# Redesigning a Minibinder for a DUF2255 Family Protein

The target was a DUF2255 family protein from Bacteroidota.

Target sequence: MNPMKQQQFPADFIEYLRSYTLVGVKGGTARETFLNIWMVEVAGRVFARSWAKSNKSWFTAFLEEGAGQLQYGQRVLNVRGVQTHDAELNLLIDDAYKAKYTQEHNLPYVAGITQPEYHYYTMEFIFDGLPA

Starting binder sequence: MRRSSRRARRLLREAARRLARFSDREARDLLRFLQQNRRYFRGDGSYARIVSSFRRTFEEGGVAEALMVLIEEIAASPDAEVLLRPLLAYLRRR

Computed backbone of the complex, before any changes:
Amino acid sequence: MNPMKQQQFPADFIEYLRSYTLVGVKGGTARETFLNIWMVEVAGRVFARSWAKSNKSWFTAFLEEGAGQLQYGQRVLNVRGVQTHDAELNLLIDDAYKAKYTQEHNLPYVAGITQPEYHYYTMEFIFDGLPA
Amino acid sequence: MRRSSRRARRLLREAARRLARFSDREARDLLRFLQQNRRYFRGDGSYARIVSSFRRTFEEGGVAEALMVLIEEIAASPDAEVLLRPLLAYLRRR
């Protein structure tokens, strides 16, 4: 099988994820401001979980509109969002949260977001180009 | 030895523990408290951004994420201890 050329996240974004705890997210393009959330990387793939589980969240905006943006520093990326249903991948995502958010003040929240109930509320972000 | 860094870490741990048990109503009361008492949180520039971020996360992410983001942004602030003192005074009364 010939490898297909795929859009990958810029290397500086992946490096940012490894160095910074928060990334801005915005579902759709009509919203004006970014919301800072936790975000993790697994082998070049990018994920976040919705803590709200509710409608009117960034997660439901991505489910409804399919697209949105990420912000890191002064840079913005266009992304699509796809809900993750892969159970094995969700265990790797749990490990990524536990490995990234190790500070004592983060531990109660890491314990929460890695509970199995949050596997259902996991979004994969897929790079969709730079803004115009 | 950086004594203020150690104190900030201890205060941050206590604040995070107390906040992790907050209900929606308790978190809304906290937001109101923070908005009404801005002048008591010297270090000021980061405070306004932190409170705005907490409010916005409430609106789009929910209570638990809002509280996590609040703690994360305080932890990243050069003014962490200054912000934590009045915050903990509030939390300890609850």

All structures and binding changes described here are a computational model's predictions, not experimental observations.

## Binder helices facing target Leu35, Trp51 and His105

The first candidate changed binder Arg56 to Leu, and computed binding stayed about the same. From helix 3, the arginine had only brushed the target's Thr33, Phe34 and Leu35, whereas leucine rested against Thr33 and Leu35. This nonpolar contact brought no evident benefit, so the starting sequence remained the best design so far.

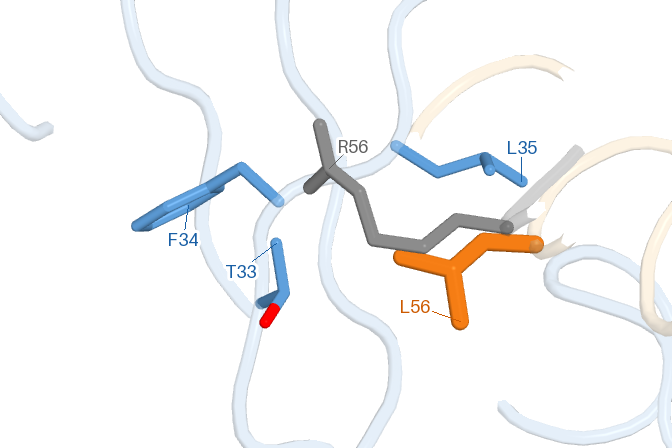
Binder Arg56 to Leu, with the old side chain in gray, the new one in orange, and target Thr33, Phe34 and Leu35 in blue. Dashes in these pictures mark polar contacts in a single prediction; the text follows the consensus of the predictions, so the two can differ.

Changing binder Leu19 to Gln, Gly62 to Gln, Glu65 to Asp and Ile71 to Phe had a strongly negative predicted effect. Glu65 had lain against target Trp51 and Ile71 against target His105, while the other two made only glancing contact. The candidate could not be placed reliably on the target, so the loss could not be traced to any one change.

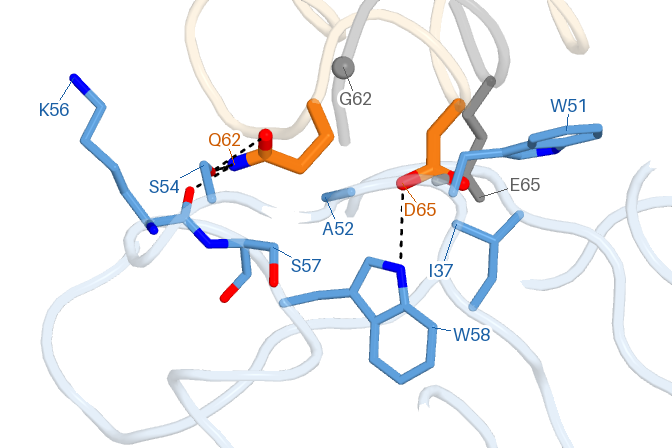
Binder Glu65 to Asp and Gly62 to Gln, shown with target residues including Trp51, Ala52 and Trp58.

When binder Ala16 alone was changed to Arg, computed binding fell sharply. The alanine's methyl group had sat against target His105. No dependable arrangement of the complex emerged, but a long, positively charged side chain probably fitted poorly where helix 1 approached the target.

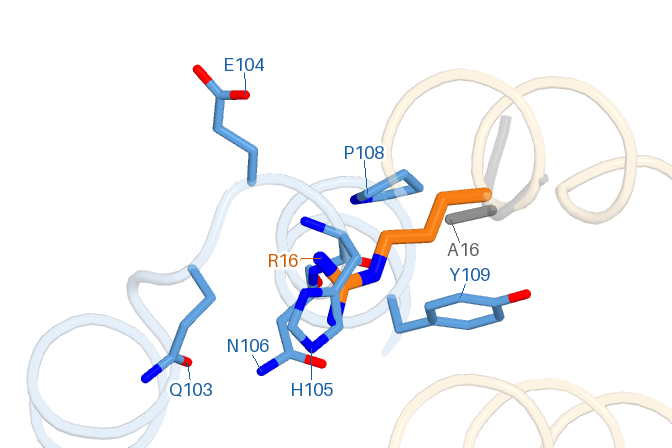
Binder Ala16 to Arg, overlaid on the earlier design's pose, with target Glu104, His105, Pro108 and Tyr109.

The next candidate changed binder Glu60 to Asp, Leu67 to Lys, Glu72 to Ser and Glu73 to Lys, with a roughly neutral predicted effect. Position 60 lost its backbone hydrogen bond to target Trp58, and position 73 traded a hydrogen bond to target Asn36 for contact with Leu22. Ser72 still bonded to target Trp38, but not to Thr21 or Asn106. Lys67 stayed against target Tyr109, which gained contacts with binder Ala16, Ala20 and Ile71. Gains and losses may have cancelled, and none of the changes was kept.

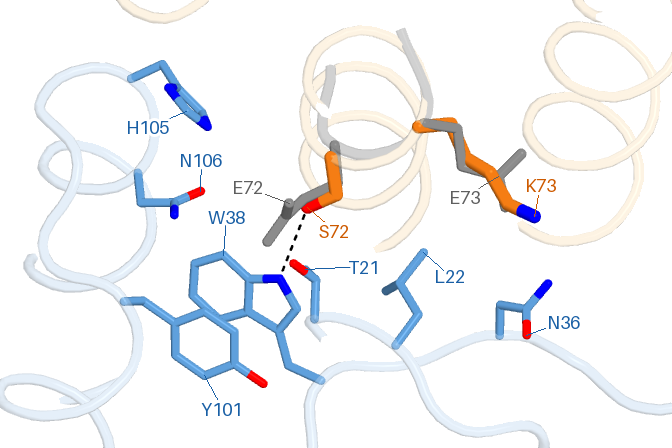
Binder Glu72 to Ser and Glu73 to Lys, with target Thr21, Leu22, Asn36, Trp38 and Asn106.

Changing binder Ala16 to Val left computed binding essentially level. Valine preserved the contact with target His105 and also reached Pro108. The site apparently had room for a slightly larger nonpolar group without rewarding it, and alanine stayed.

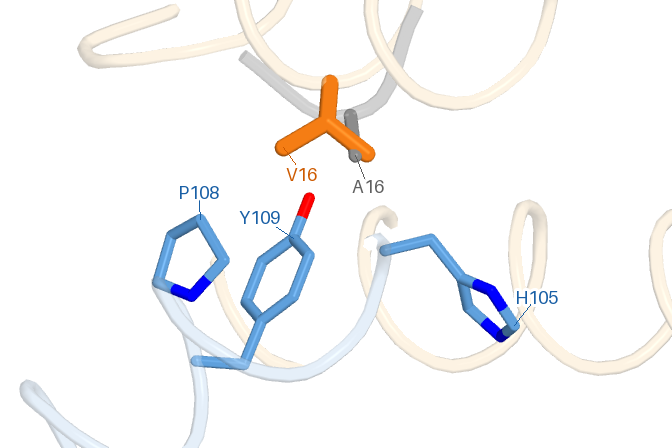
Binder Ala16 to Val beside target His105, Pro108 and Tyr109.

A candidate combining binder Leu12 to Ile, Arg56 to Tyr, Glu60 to Asp and Met68 to Arg sent computed binding far down. Its position on the target was uncertain. Previously, Leu12 had touched target His105, Glu60 had bonded to the target's Trp58 backbone, and Met68 had nestled among target Trp38, Trp51 and Tyr109. Burying a charge among those rings may have been costly, although the other changes could also have contributed.

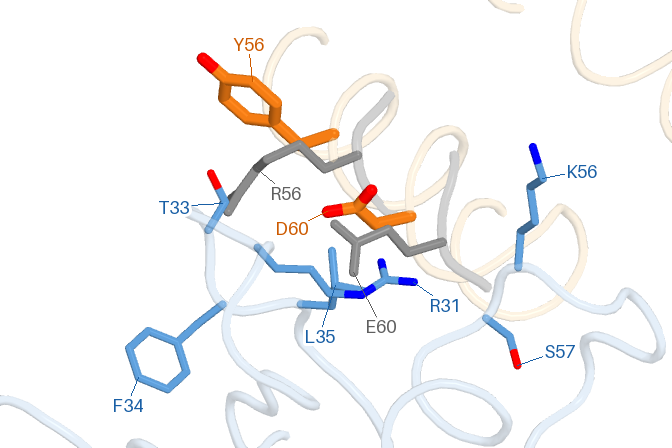
Binder Glu60 to Asp and Arg56 to Tyr, with target Arg31, Thr33, Leu35 and Ser57.

## Helix 4 and the target's aromatic surface

With binder Glu72 changed to Asn, computed binding went up. Glutamate had hydrogen-bonded to target Thr21, Trp38 and Asn106. Asparagine kept the Asn106 bond and the contact with target Leu22, while a backbone bond between binder Gly61 and target Ala52 disappeared. The contacts alone did not explain the gain, but a neutral amide may have been cheaper to withdraw from water than a charged carboxylate. This candidate became the best design so far.

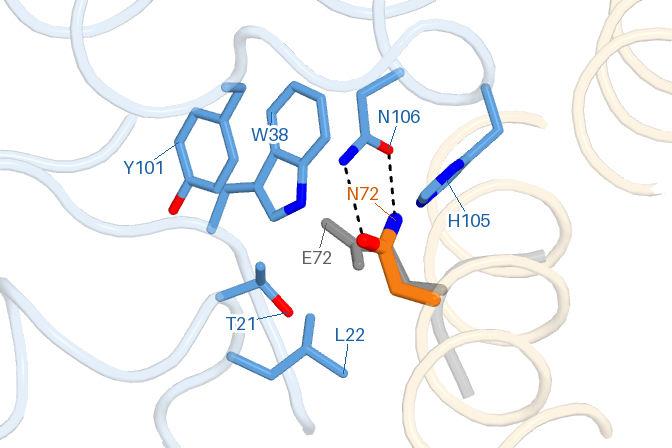
Binder Glu72 to Asn among target Thr21, Leu22, Trp38 and Asn106.

On that background, the predicted effect of changing binder Glu65 to Pro was positive. Both residues lay against target Trp51, but nearby contacts grew: binder Glu60 met target Ser57 and hydrogen-bonded to the Trp58 backbone, and binder Ala64 reached target Tyr109. Proline restricts the backbone and is often accommodated in a helix's first turn, so it may have steadied the start of helix 4. Pro65 was carried forward with Asn72.

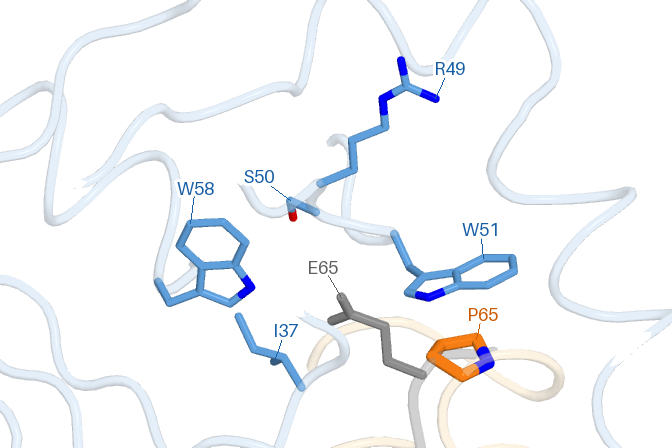
Binder Glu65 to Pro, with target Ser50, Trp51 and Trp58.

Binder Ala16 to Leu, Ser53 to Thr, Ala64 to Glu and Glu73 to Asp together lowered computed binding greatly. Leu16 still touched target His105, and Thr53 remained peripheral. Asp73 kept its bond to target Asn36 but lost Leu22, while binder Arg56 and Glu60 lost hydrogen bonds to the target's backbone. Glu64 brought a carboxylate beside target Trp51 and Tyr109, a plausible liability that was not tested alone.

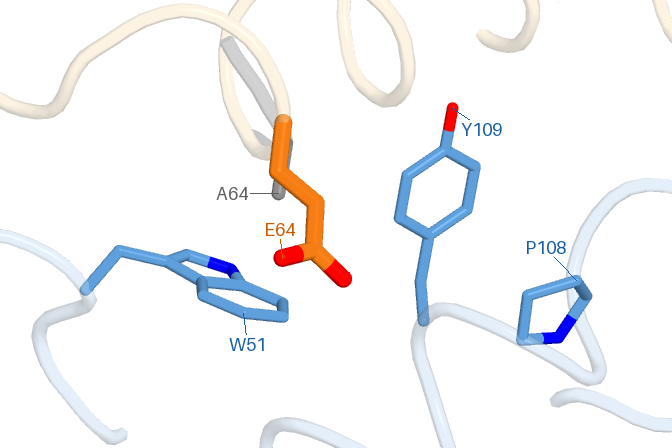
Binder Ala64 to Glu beside target Trp51, Pro108 and Tyr109.

Another candidate changed binder Arg56 to Glu, Gly61 to Glu, Pro65 to Ala and Met68 to Gly, and computed binding hardly moved. Arg56 had held a positive charge near target Arg31, whereas Glu56 formed a salt bridge with it. Glu61 added hydrogen bonds to target Ser50, Trp58 and the Trp51 backbone, and Ala65 stayed against Trp51. Gly68, however, gave up methionine's packing with target Trp38 and Tyr109. The new polar contacts may have offset that loss, and the candidate was set aside.

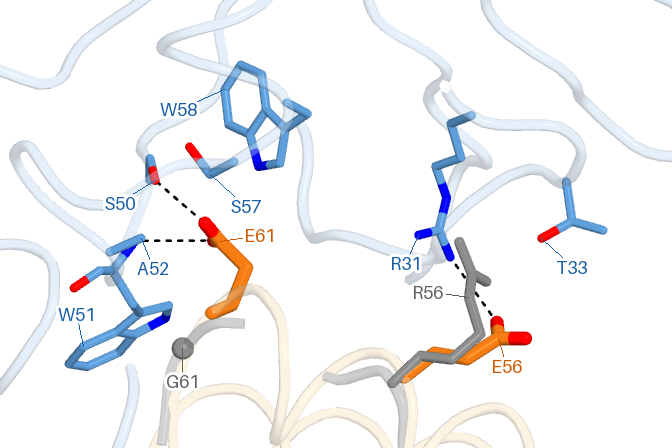
Binder Gly61 to Glu and Arg56 to Glu, with target Arg31, Ser50, Trp51 and Trp58.

For binder Thr57 to Gly, Glu60 to Ile, Glu73 to Pro and Ala75 to Pro, the predicted effect was large and negative. No trustworthy model of the complex resulted. Isoleucine could not reproduce Glu60's salt bridge to target Arg31, nor proline Glu73's hydrogen bond to target Asn36. Glycine within helix 3 and prolines well inside helix 4 may also have destabilized the binder itself.

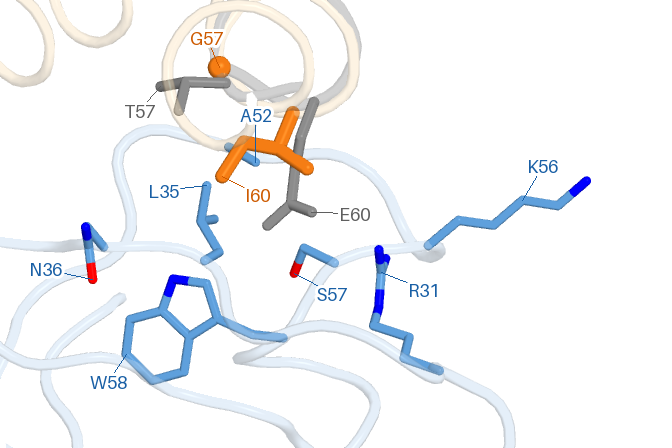
Binder Glu60 to Ile and Thr57 to Gly, with target Arg31, Leu35, Ser57 and Trp58.

Changing binder Asn72 to His drove computed binding steeply down. In the best design so far, asparagine touched target Leu22 and hydrogen-bonded to Thr21 and Asn106. The new contacts could not be modelled reliably. Because glutamate, serine and asparagine had all been accommodated here, the bulk and rigidity of the histidine ring offered a likely explanation.

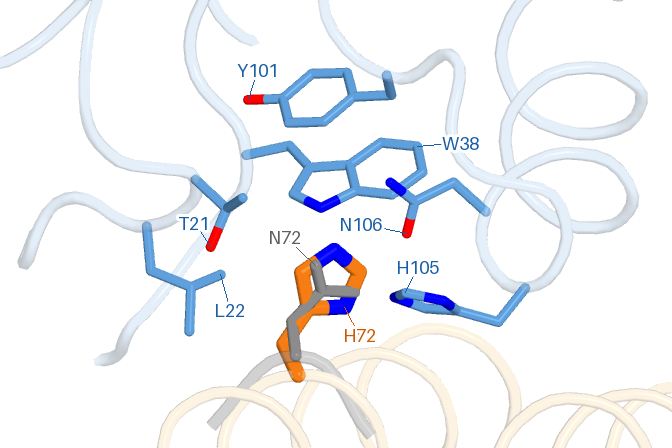
Binder Asn72 to His among target Thr21, Leu22, Trp38 and Asn106.

The change of binder Met68 to Gln had a strongly negative predicted effect. Glutamine still lay against target Trp38 and Tyr109, and binder Asn72 gained contact with Trp38, but the Glu60 and Ala64 contacts that had arrived with Pro65 vanished. A polar amide probably suited this aromatic patch less well than methionine did. Glycine had been tolerated alongside other changes, suggesting that burying a polar group might cost more than leaving the space empty.

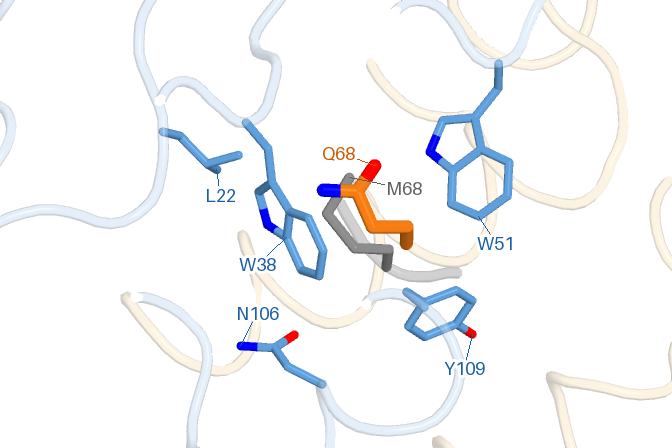
Binder Met68 to Gln, with target Trp38, Trp51 and Tyr109.

When binder Ile71 was changed to Phe, this time alone, computed binding went down. Phenylalanine retained isoleucine's contact with target His105 and extended to Tyr109. The added contact did not account for the decline, though the larger ring may have fitted awkwardly. Ile71 was retained.

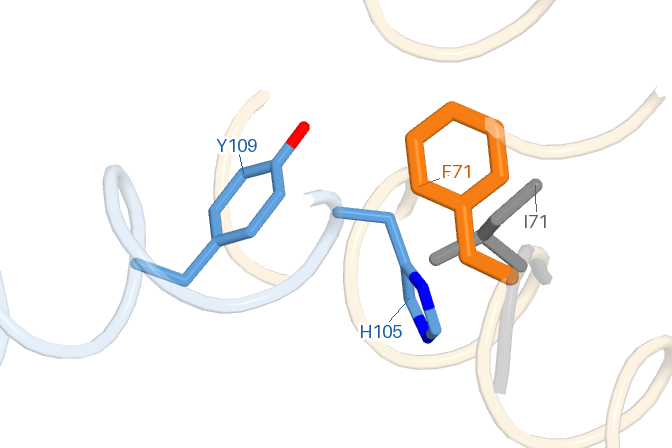
Binder Ile71 to Phe beside target His105 and Tyr109.

## The polar sites around target Arg31 and Thr21

A candidate changing binder Arg7, Arg56, Gly61 and Ala76 each to Glu raised computed binding. Glu56 again replaced a like-charge pairing with a salt bridge to target Arg31. Where glycine had made little contact, Glu61 lay against target Leu35 and Trp51 and hydrogen-bonded to Trp58 and the Trp51 backbone. Position 76, previously unengaged, now bonded to both the side chain and backbone of target Thr21, while position 7 still made no lasting contact. Binder Asn72 shifted a hydrogen bond from target Thr21 to His105, and binder Val69 met target Leu22.

Better charge pairing and new hydrogen bonds, this time with Pro65 and Met68 intact, plausibly produced the gain, although no single change could be credited. All four entered the best design so far.

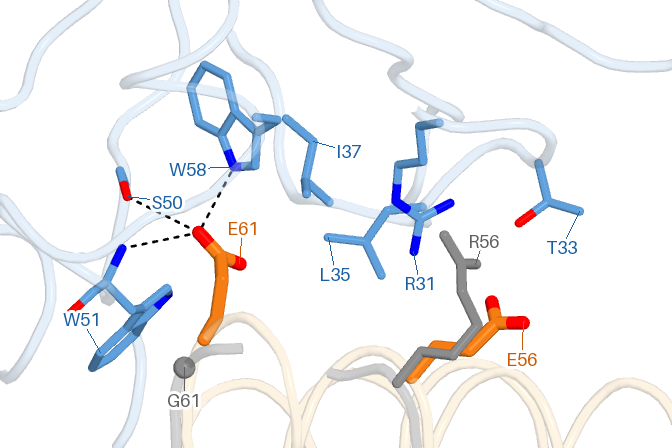
Binder Gly61 to Glu and Arg56 to Glu, with target Arg31, Leu35, Trp51 and Trp58.

Changing binder Leu12 to Glu, Glu56 to Lys, Leu67 to Lys and Ile71 to Val had a negative predicted effect. Glu12 lost leucine's contact with target His105, and neighboring binder Arg13 no longer rested against target Glu104. Lys56 hydrogen-bonded to target Thr33 but forfeited the Arg31 salt bridge. Lys67 and Val71 kept their respective target partners, Tyr109 and His105. The losses at helix 1 and position 56 were both plausible causes, and the candidate was not kept.

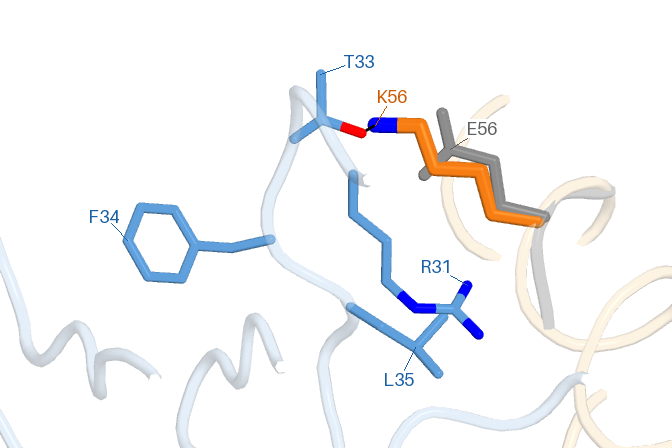
Binder Glu56 to Lys, with target Arg31, Thr33, Phe34 and Leu35.

## The interface as a whole

The best design overall carried Arg7 to Glu, Arg56 to Glu, Gly61 to Glu, Glu65 to Pro, Glu72 to Asn and Ala76 to Glu. Its computed binding was far above that of the starting design, and its interface was predicted with confidence.

Final binder sequence: MRRSSREARRLLREAARRLARFSDREARDLLRFLQQNRRYFRGDGSYARIVSSFRETFEEEGVAPALMVLINEIAESPDAEVLLRPLLAYLRRR

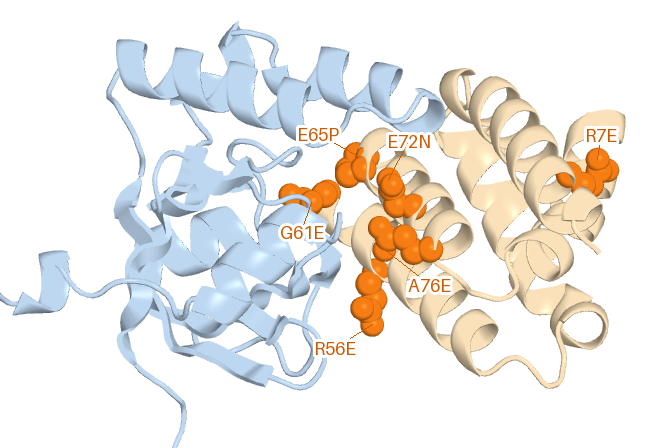
The final complex, with the target in pale blue, the binder in pale orange, and side chains that differ from the start as orange spheres.

The predictions favored a nonpolar center on the binder: Met68 against target Trp38 and Tyr109, Ala64 and Pro65 against target Trp51, and aliphatic side chains at positions 12, 16 and 71 around target His105. At binder position 72, they favored a compact, neutral amide that could bond to target Asn106. Around this center, the preferred design used glutamates, at 56 and 60 for target Arg31, at 61 for target Trp51 and Trp58, at 73 for target Asn36, and at 76 for target Thr21.

In single changes to the binder, the predictions disfavored arginine at 16, glutamine at 68, phenylalanine at 71 and histidine at 72. With less certainty, combined changes argued against charges at 12, 64 and 68, and against prolines deep within helix 4.